# Fitting a nanobody to the edge of a WD40 propeller

Exposed phenylalanines and prolines sat close to arginines at this site on a cyanobacterial WD40 β-propeller protein. A binder therefore had to cover nonpolar surface while accommodating charged groups that are costly to remove from water.

Target sequence: MKPRRKRFHQSLTLLLLLSSLTLGLGSCQPGTFITPPTLELGSALNSRSAEEFPRFSYDGRYLVFASDRQGQRGIWLYDRLNNRLLPLPGINQPGTRQDQPDISSDGRYIVYVSEQEGKPDIFLYDRFTFQREQITKNWLGEVRHPTISGNGRLIAFEANRQGQWDLVIYDRGLNTPLSVPNPQQKETGINTNPKNQ

Starting nanobody (VHH): QVQLVESGGGSVQAGGSLRLSCAASGSIYSVLRMGWYRQAPGKQRELVAAIFDDGSTDYADFVKGRFTISRDNAKNTVYLQMNSLKPEDTAVYYCKASVTNDATGEYVYDYWGQGTQVTVSS

The two are predicted to dock like this:
Amino acid sequence: MKPRRKRFHQSLTLLLLLSSLTLGLGSCQPGTFITPPTLELGSALNSRSAEEFPRFSYDGRYLVFASDRQGQRGIWLYDRLNNRLLPLPGINQPGTRQDQPDISSDGRYIVYVSEQEGKPDIFLYDRFTFQREQITKNWLGEVRHPTISGNGRLIAFEANRQGQWDLVIYDRGLNTPLSVPNPQQKETGINTNPKNQ
Amino acid sequence: QVQLVESGGGSVQAGGSLRLSCAASGSIYSVLRMGWYRQAPGKQRELVAAIFDDGSTDYADFVKGRFTISRDNAKNTVYLQMNSLKPEDTAVYYCKASVTNDATGEYVYDYWGQGTQVTVSS
Repeated sequence: MKPRRKRFHQSLTLLLLLSSLTLGLGSCQPGTFITPPTLELGSALNSRSAEEFPRFSYDGRYLVFASDRQGQRGIWLYDRLNNRLLPLPGINQPGTRQDQPDISSDGRYIVYVSEQEGKPDIFLYDRFTFQREQITKNWLGEVRHPTISGNGRLIAFEANRQGQWDLVIYDRGLNTPLSVPNPQQKETGINTNPKNQ
Repeated sequence: QVQLVESGGGSVQAGGSLRLSCAASGSIYSVLRMGWYRQAPGKQRELVAAIFDDGSTDYADFVKGRFTISRDNAKNTVYLQMNSLKPEDTAVYYCKASVTNDATGEYVYDYWGQGTQVTVSS
């Protein structure tokens, strides 16, 4: 319920004394929130552009998010311990969109959608090596909304091949992706091995 | 350009300690990672320890617990405290830094020091 406008102060007398008391009207406002402190351009969490899809690391130190701040949708990482953005070399490919990030529990791995290969694909970024990996390069159809397990091994995403959205779980494993049937099966007796990677 | 200057190497008896230092200078926007690699005669260069700009560390299994890496971001300097040294630690130790030259972070450049000799005698 919004409070009625009240005149806690007499309008007249109160230029004299009420310069201090007319400030009391502020104290009667429901929801007296102040605007957060100003944005720190280039290093601040917020900008004049949209910021969307925030995801925390397990301990809350790292916050990954999408932003339009450089004239294209890109992935950004905020370090709450040091109150600054951390560079992600190579993640924001020029002239393309990167969106929908998620981050592993330790902050090492970032999964996201990128259009750098001409369509939205799931990518994995390793903060220790600065390398990107296209997870869905052999995948036909639409993909979106990736998530990554805490240890960074499992990636789940939505996939639509034939008009229905289903969940896919990709296991990074040691050697081969699990997005294809039995990727390690090679049979010499058949003279060909299915590519199940 | 960026230059790395190592110091602190030398000769020490087994069980002794040494502290290596590496300072980065030049046109640096940010030093994303600094670390130490070593190369013994006839062997490939191998990671010893690395430290990232957020303080995360990566140690090789063979030096875990004996060596400690630390970083002074204000000076762009990395330190390697080496304790309980063994003759097997004898090698040339190289500093490596991965740096960016601008705020975009689009390019990362790797630089190497000239190396400093560590010799551990029995």

Numbering ran sequentially along each chain, without an antibody scheme. All structures and binding changes came from computational prediction, and none was measured. Each mutant was made from, and compared with, the best design so far, called the parent. All mutations were in the binder.

## Around target F128

Against the starting design, R33Y was computed to be negative for binding. Binder R33, in CDR1, had hydrogen-bonded to the backbone of target F128, whereas the mutant had no reliable pose. A rigid tyrosine may have been unable to reproduce that bond.

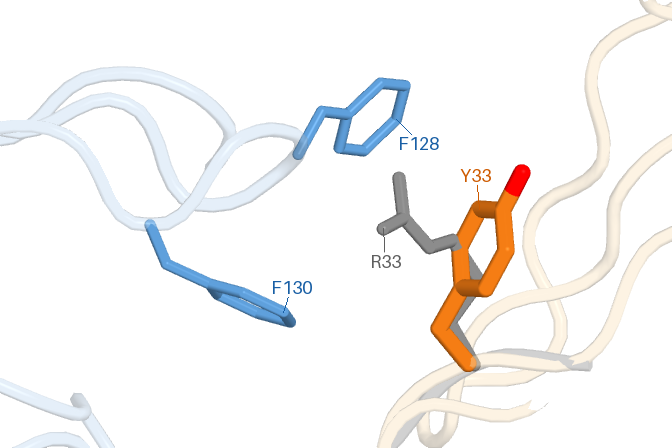
R33Y near target F128 and F130, with the old side chain gray, the new one orange and target residues blue. Throughout, dashed lines are the polar contacts of just the one model drawn; some don't hold up in repeat predictions, and the text doesn't count them.

F52Y with G105R weakened predicted binding. In CDR2, F52 had rested on target F128, while G105 in CDR3 had only grazed target P89 and G90. The mutant's placement was uncertain, so the added hydroxyl and the bulky new cation could not be judged separately.

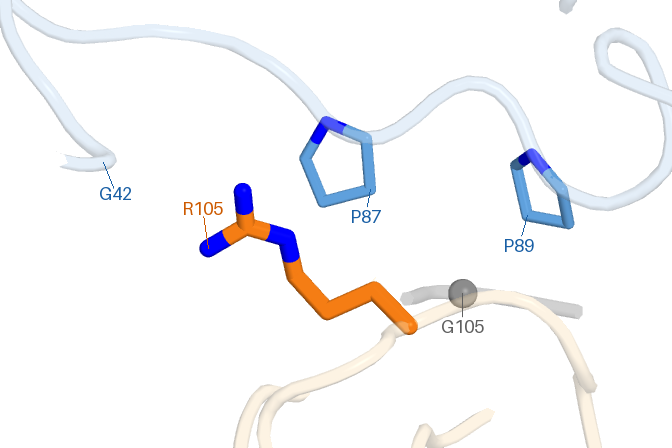
G105R with target G42, P87 and P89.

## CDR3 and its neighbours

E106Q was expected to raise affinity for the target greatly. The CDR3 glutamate had merely brushed target G90 and P94. In a shifted pose, glutamine made a backbone-to-backbone hydrogen bond with target G90 and also bonded to the backbone of target N92, while binder R33 gained packing on target F130. Unlike a carboxylate, an amide can donate hydrogen bonds, and it probably sat more comfortably beside backbone carbonyls. This mutant became the parent.

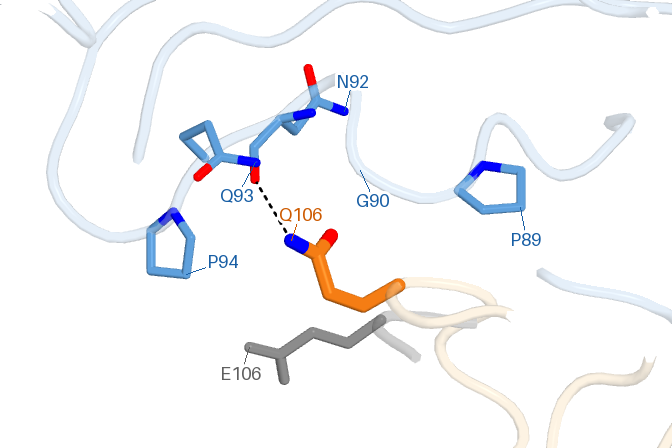
E106Q with target P89, G90, N92, Q93 and P94.

The modelled grip of the R33L mutant loosened sharply. Arginine had both bonded to the target F128 backbone and lain against target F130, but leucine gave no dependable pose. As with tyrosine, a substitute with nonpolar surface apparently could not replace arginine's flexible reach and hydrogen bonding.

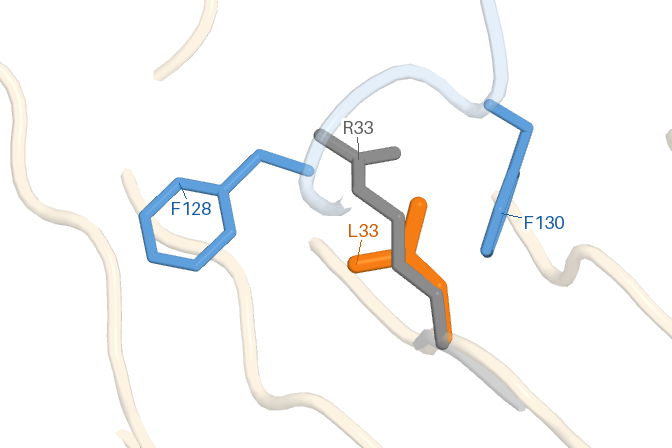
R33L beside target F128 and F130.

According to the prediction, T104F made the binder worse at holding the target. The CDR3 threonine had hardly reached target L41, and phenylalanine settled against target Q70. The pose moved, however, and binder D53 lost the salt bridge it made with target R84 in the parent, a cost the new packing seemingly did not repay.

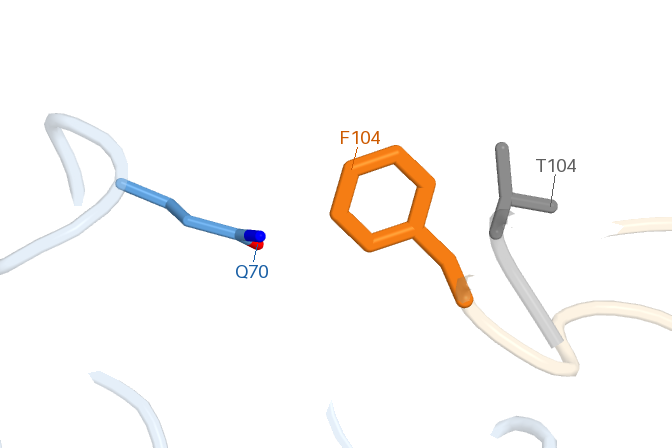
T104F with target Q70.

## CDR1 and the CDR2 aspartates

Relative to the parent, S30R was computed to be strongly negative for binding. The CDR1 serine had no stable target contact, and the arginine mutant could not be placed reliably. Repulsion from nearby target R84 was a plausible cause.

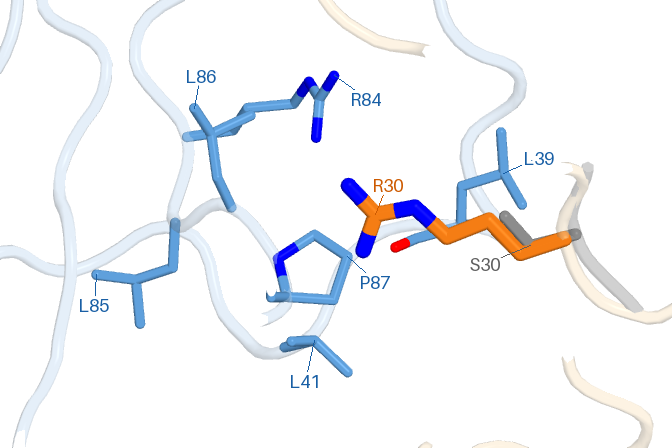
S30R near target L39, L41, R84, L85, L86 and P87.

Y29N with D54S weakened binding in the model. Position 29 in CDR1 made no lasting contact before or after. D54 in CDR2 had hydrogen-bonded to target R61 through the backbone, bonded to target Y62, packed against target L86 and formed a salt bridge with target R127. In a different pose, serine bonded to target N138 instead. Losing that network probably mattered, although the pair did not isolate it.

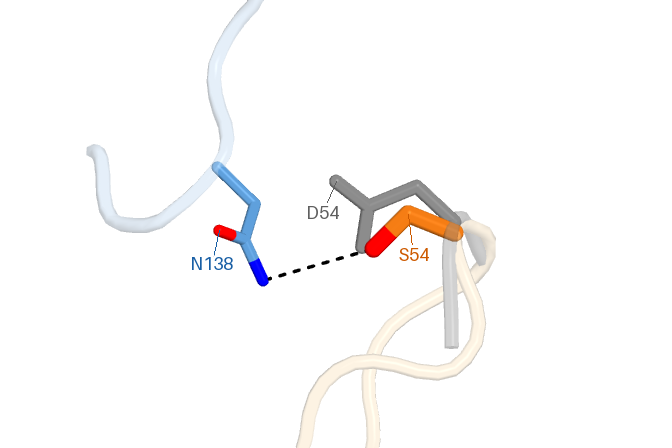
D54S with target N138.

Y29F was expected to lower affinity substantially. Binder Y29 had no persistent target contact, yet removing its hydroxyl left the pose unresolved. The contacts did not explain this.

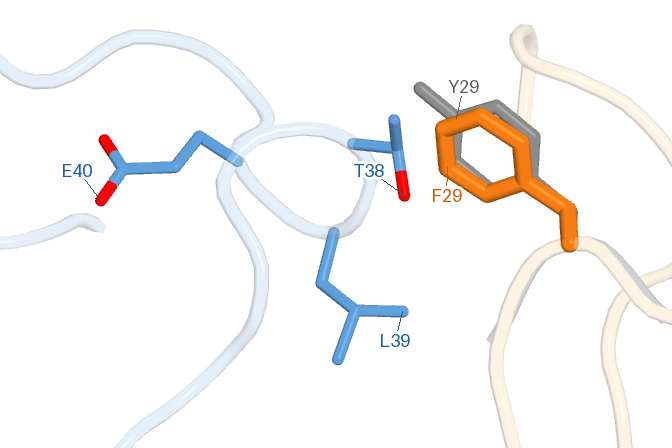
Y29F near target T38, L39 and E40.

The predicted grip of the L32F/D53E mutant loosened. L32 in CDR1 had nestled against target P87, P89 and F130, and D53 in CDR2 had paired with target R84. The binder adopted another pose, in which F32 only skimmed target I135 and W139 and E53 found no steady partner. Keeping the negative charge did not preserve the salt bridge.

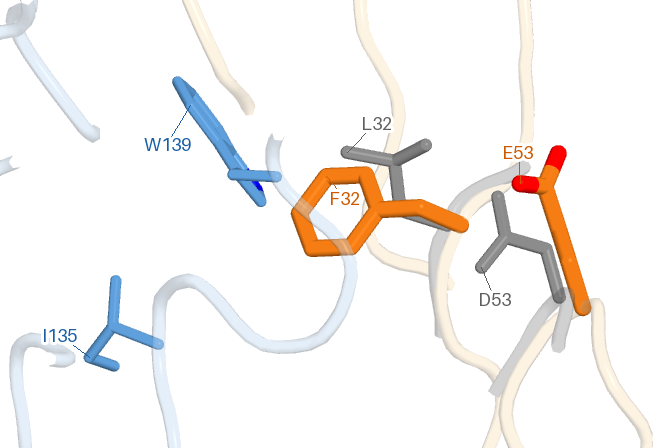
L32F and D53E with target I135 and W139.

According to the prediction, L32W with D53Q made the binder worse at holding the target. Again the pose differed: W32 left the proline and phenylalanine patch for target T136 and W139, and neutral Q53 had nothing to replace the bridge to target R84. The larger ring may have fitted leucine's place poorly, but either mutation could have been responsible.

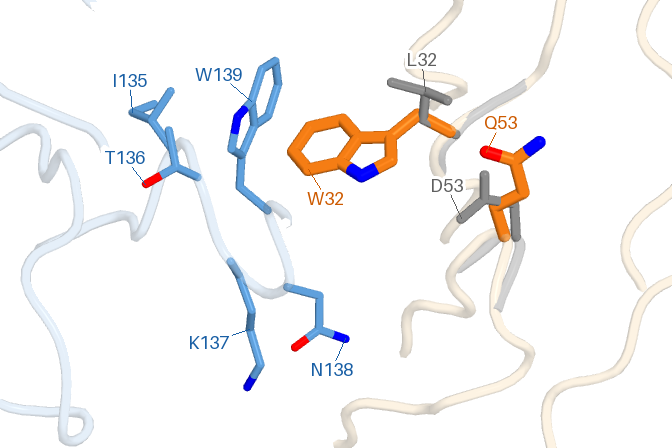
L32W and D53Q with target I135, T136, K137, N138 and W139.

## Around target F130 and R127

Compared with the parent, S98Y was computed to be markedly negative for binding. The CDR3 serine had just touched target F130, whereas tyrosine packed against it in a shifted pose. More local contact thus did not help, perhaps because the ring forced the binder out of a better overall fit.

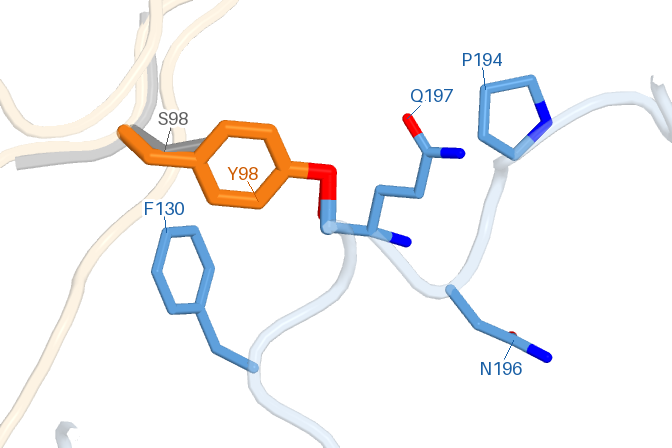
S98Y with target F130, P194, N196 and Q197.

D54S alone greatly weakened predicted binding. As when it accompanied Y29N, the contacts with target R61, Y62, L86 and R127 gave way to a hydrogen bond with target N138 in a different pose. Serine is shorter and uncharged, so this isolated mutation suggested that the carboxylate anchored CDR2.

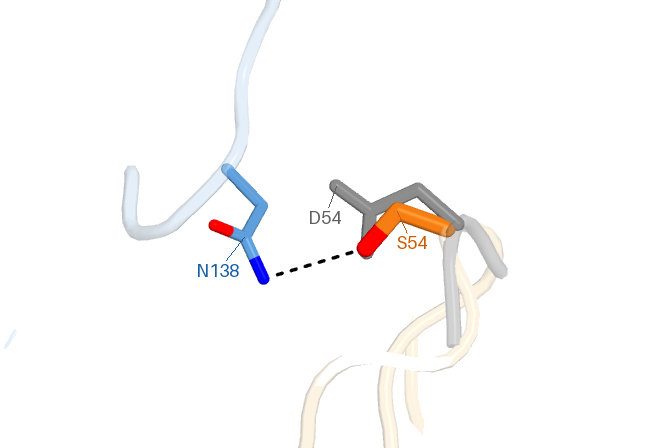
D54S and target N138.

F52R with Q106E was expected to lower affinity steeply. R52 still lay on target F128, as phenylalanine had, but brought positive charge close to target R127. E106 rested on target P94 without glutamine's bonds to target G90 and N92. As the pose shifted, binder S98 gained packing on target F130 and binder D53 lost its bridge to target R84. Both the repulsion and the reversal of E106Q probably contributed.

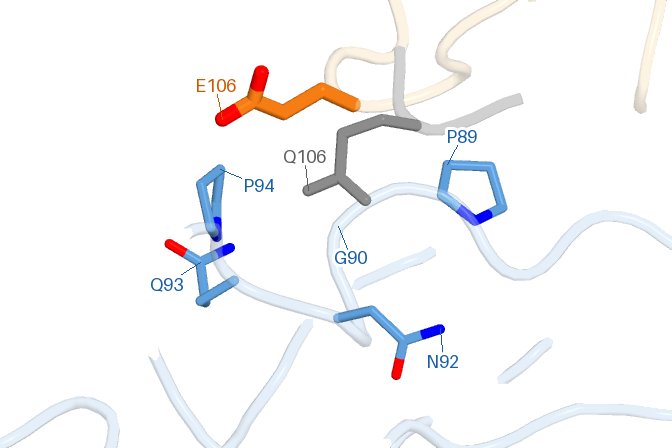
Q106E with target P89, G90, N92, Q93 and P94.

## From target R84 to the aromatic patch

The modelled grip of the S30E mutant tightened. Where serine had lacked a steady partner, glutamate formed a salt bridge with target R84 in an adjusted pose. Together with S30R, this suggested that the sign of the charge mattered here. S30E joined E106Q in the parent.

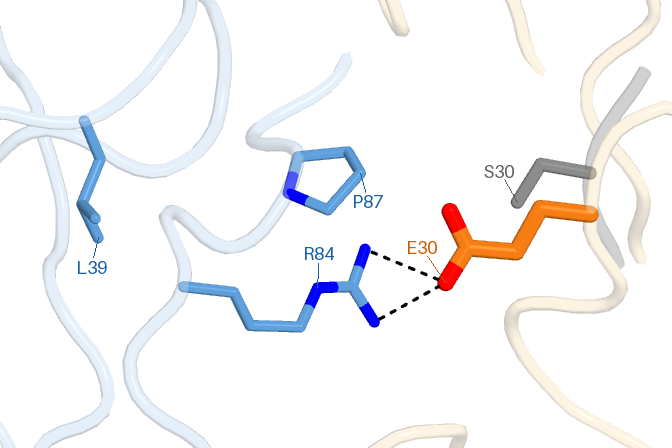
S30E with target L39, R84 and P87.

According to the prediction, F52L with D53I made the binder better at holding the target. L52 kept phenylalanine's packing on target F128 and added target R127. In this parent, D53 only grazed target R84, L86 and P87, and isoleucine likewise grazed R84 and L86. With binder E30 paired to R84, the aspartate had probably become dispensable. The pose shifted, giving binder D58 a salt bridge with target R108 but bringing binder D54 near the like charge of target D79. Neither mutation could be credited alone, and both were carried forward.

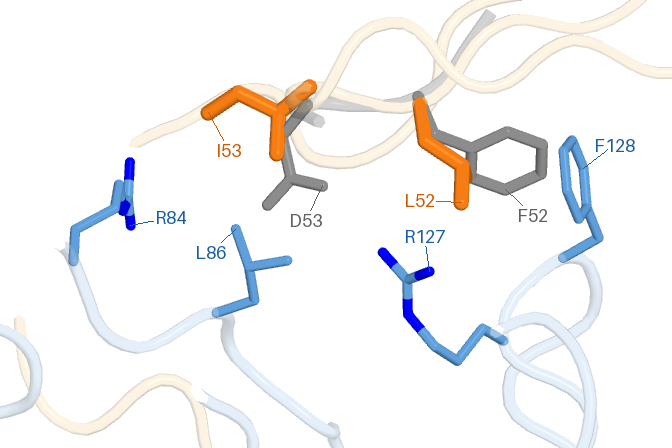
F52L and D53I with target R84, L86, R127 and F128.

Against that parent, L32F with R33H was computed to be negative for binding. Despite a shift in pose, F32 covered target P87, P89 and F130 as leucine had. H33 retained the bond to the target F128 backbone and the packing on F130, but no longer packed on F128. That loss may have contributed, though such similar contacts explained little.

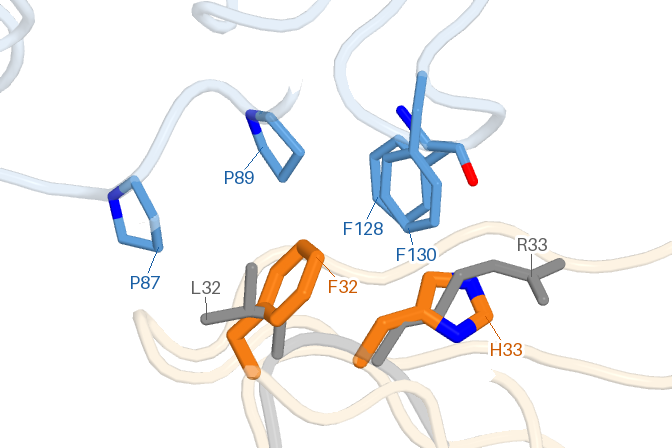
L32F and R33H with target P87, P89, F128 and F130.

## The whole interface

The best design carried S30E, F52L, D53I and E106Q. Its interface was modelled with confidence, and its predicted binding was far better than that of the starting nanobody.

Final sequence: QVQLVESGGGSVQAGGSLRLSCAASGSIYEVLRMGWYRQAPGKQRELVAAILIDGSTDYADFVKGRFTISRDNAKNTVYLQMNSLKPEDTAVYYCKASVTNDATGQYVYDYWGQGTQVTVSS

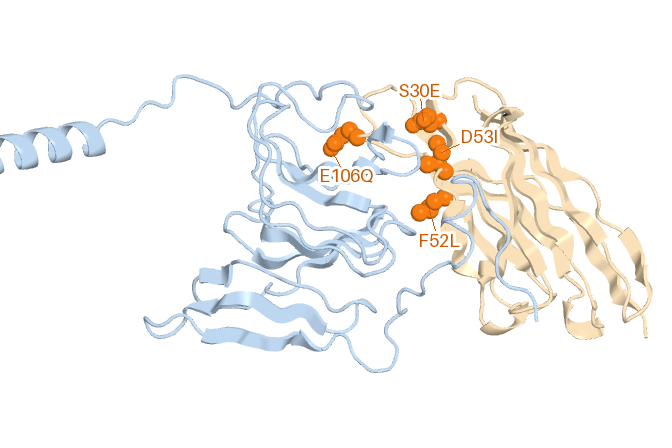
The final complex, with the target pale blue, the binder pale orange and side chains that differ from the start as orange spheres.

The predictions favored moderately sized nonpolar side chains over the exposed rings: binder L32 on target P87, P89 and F130, binder V108 on P89 and F130, and binder L52 on target F128 and R127. Binder R33 combined packing on both phenylalanines with a hydrogen bond to the F128 backbone. At binder position 106, a neutral amide was preferred beside the target G90 loop.

Around this patch, the predictions favored acids facing the target's arginines: binder E30 with R84, D54 with R127 and D58 with R108. D54 also engaged target R61, Y62 and L86, while binder S56 and T57 hydrogen-bonded to target Y62 and N182. Position 53 accepted isoleucine in a design that also had E30 and L52.

They disfavored arginine at binder position 30, large rings at 98 or 104, and the tested replacements of R33, D54 and even the seemingly idle Y29. Aromatics at 32 and arginine at 52 also fared poorly, although each was tried only alongside another mutation.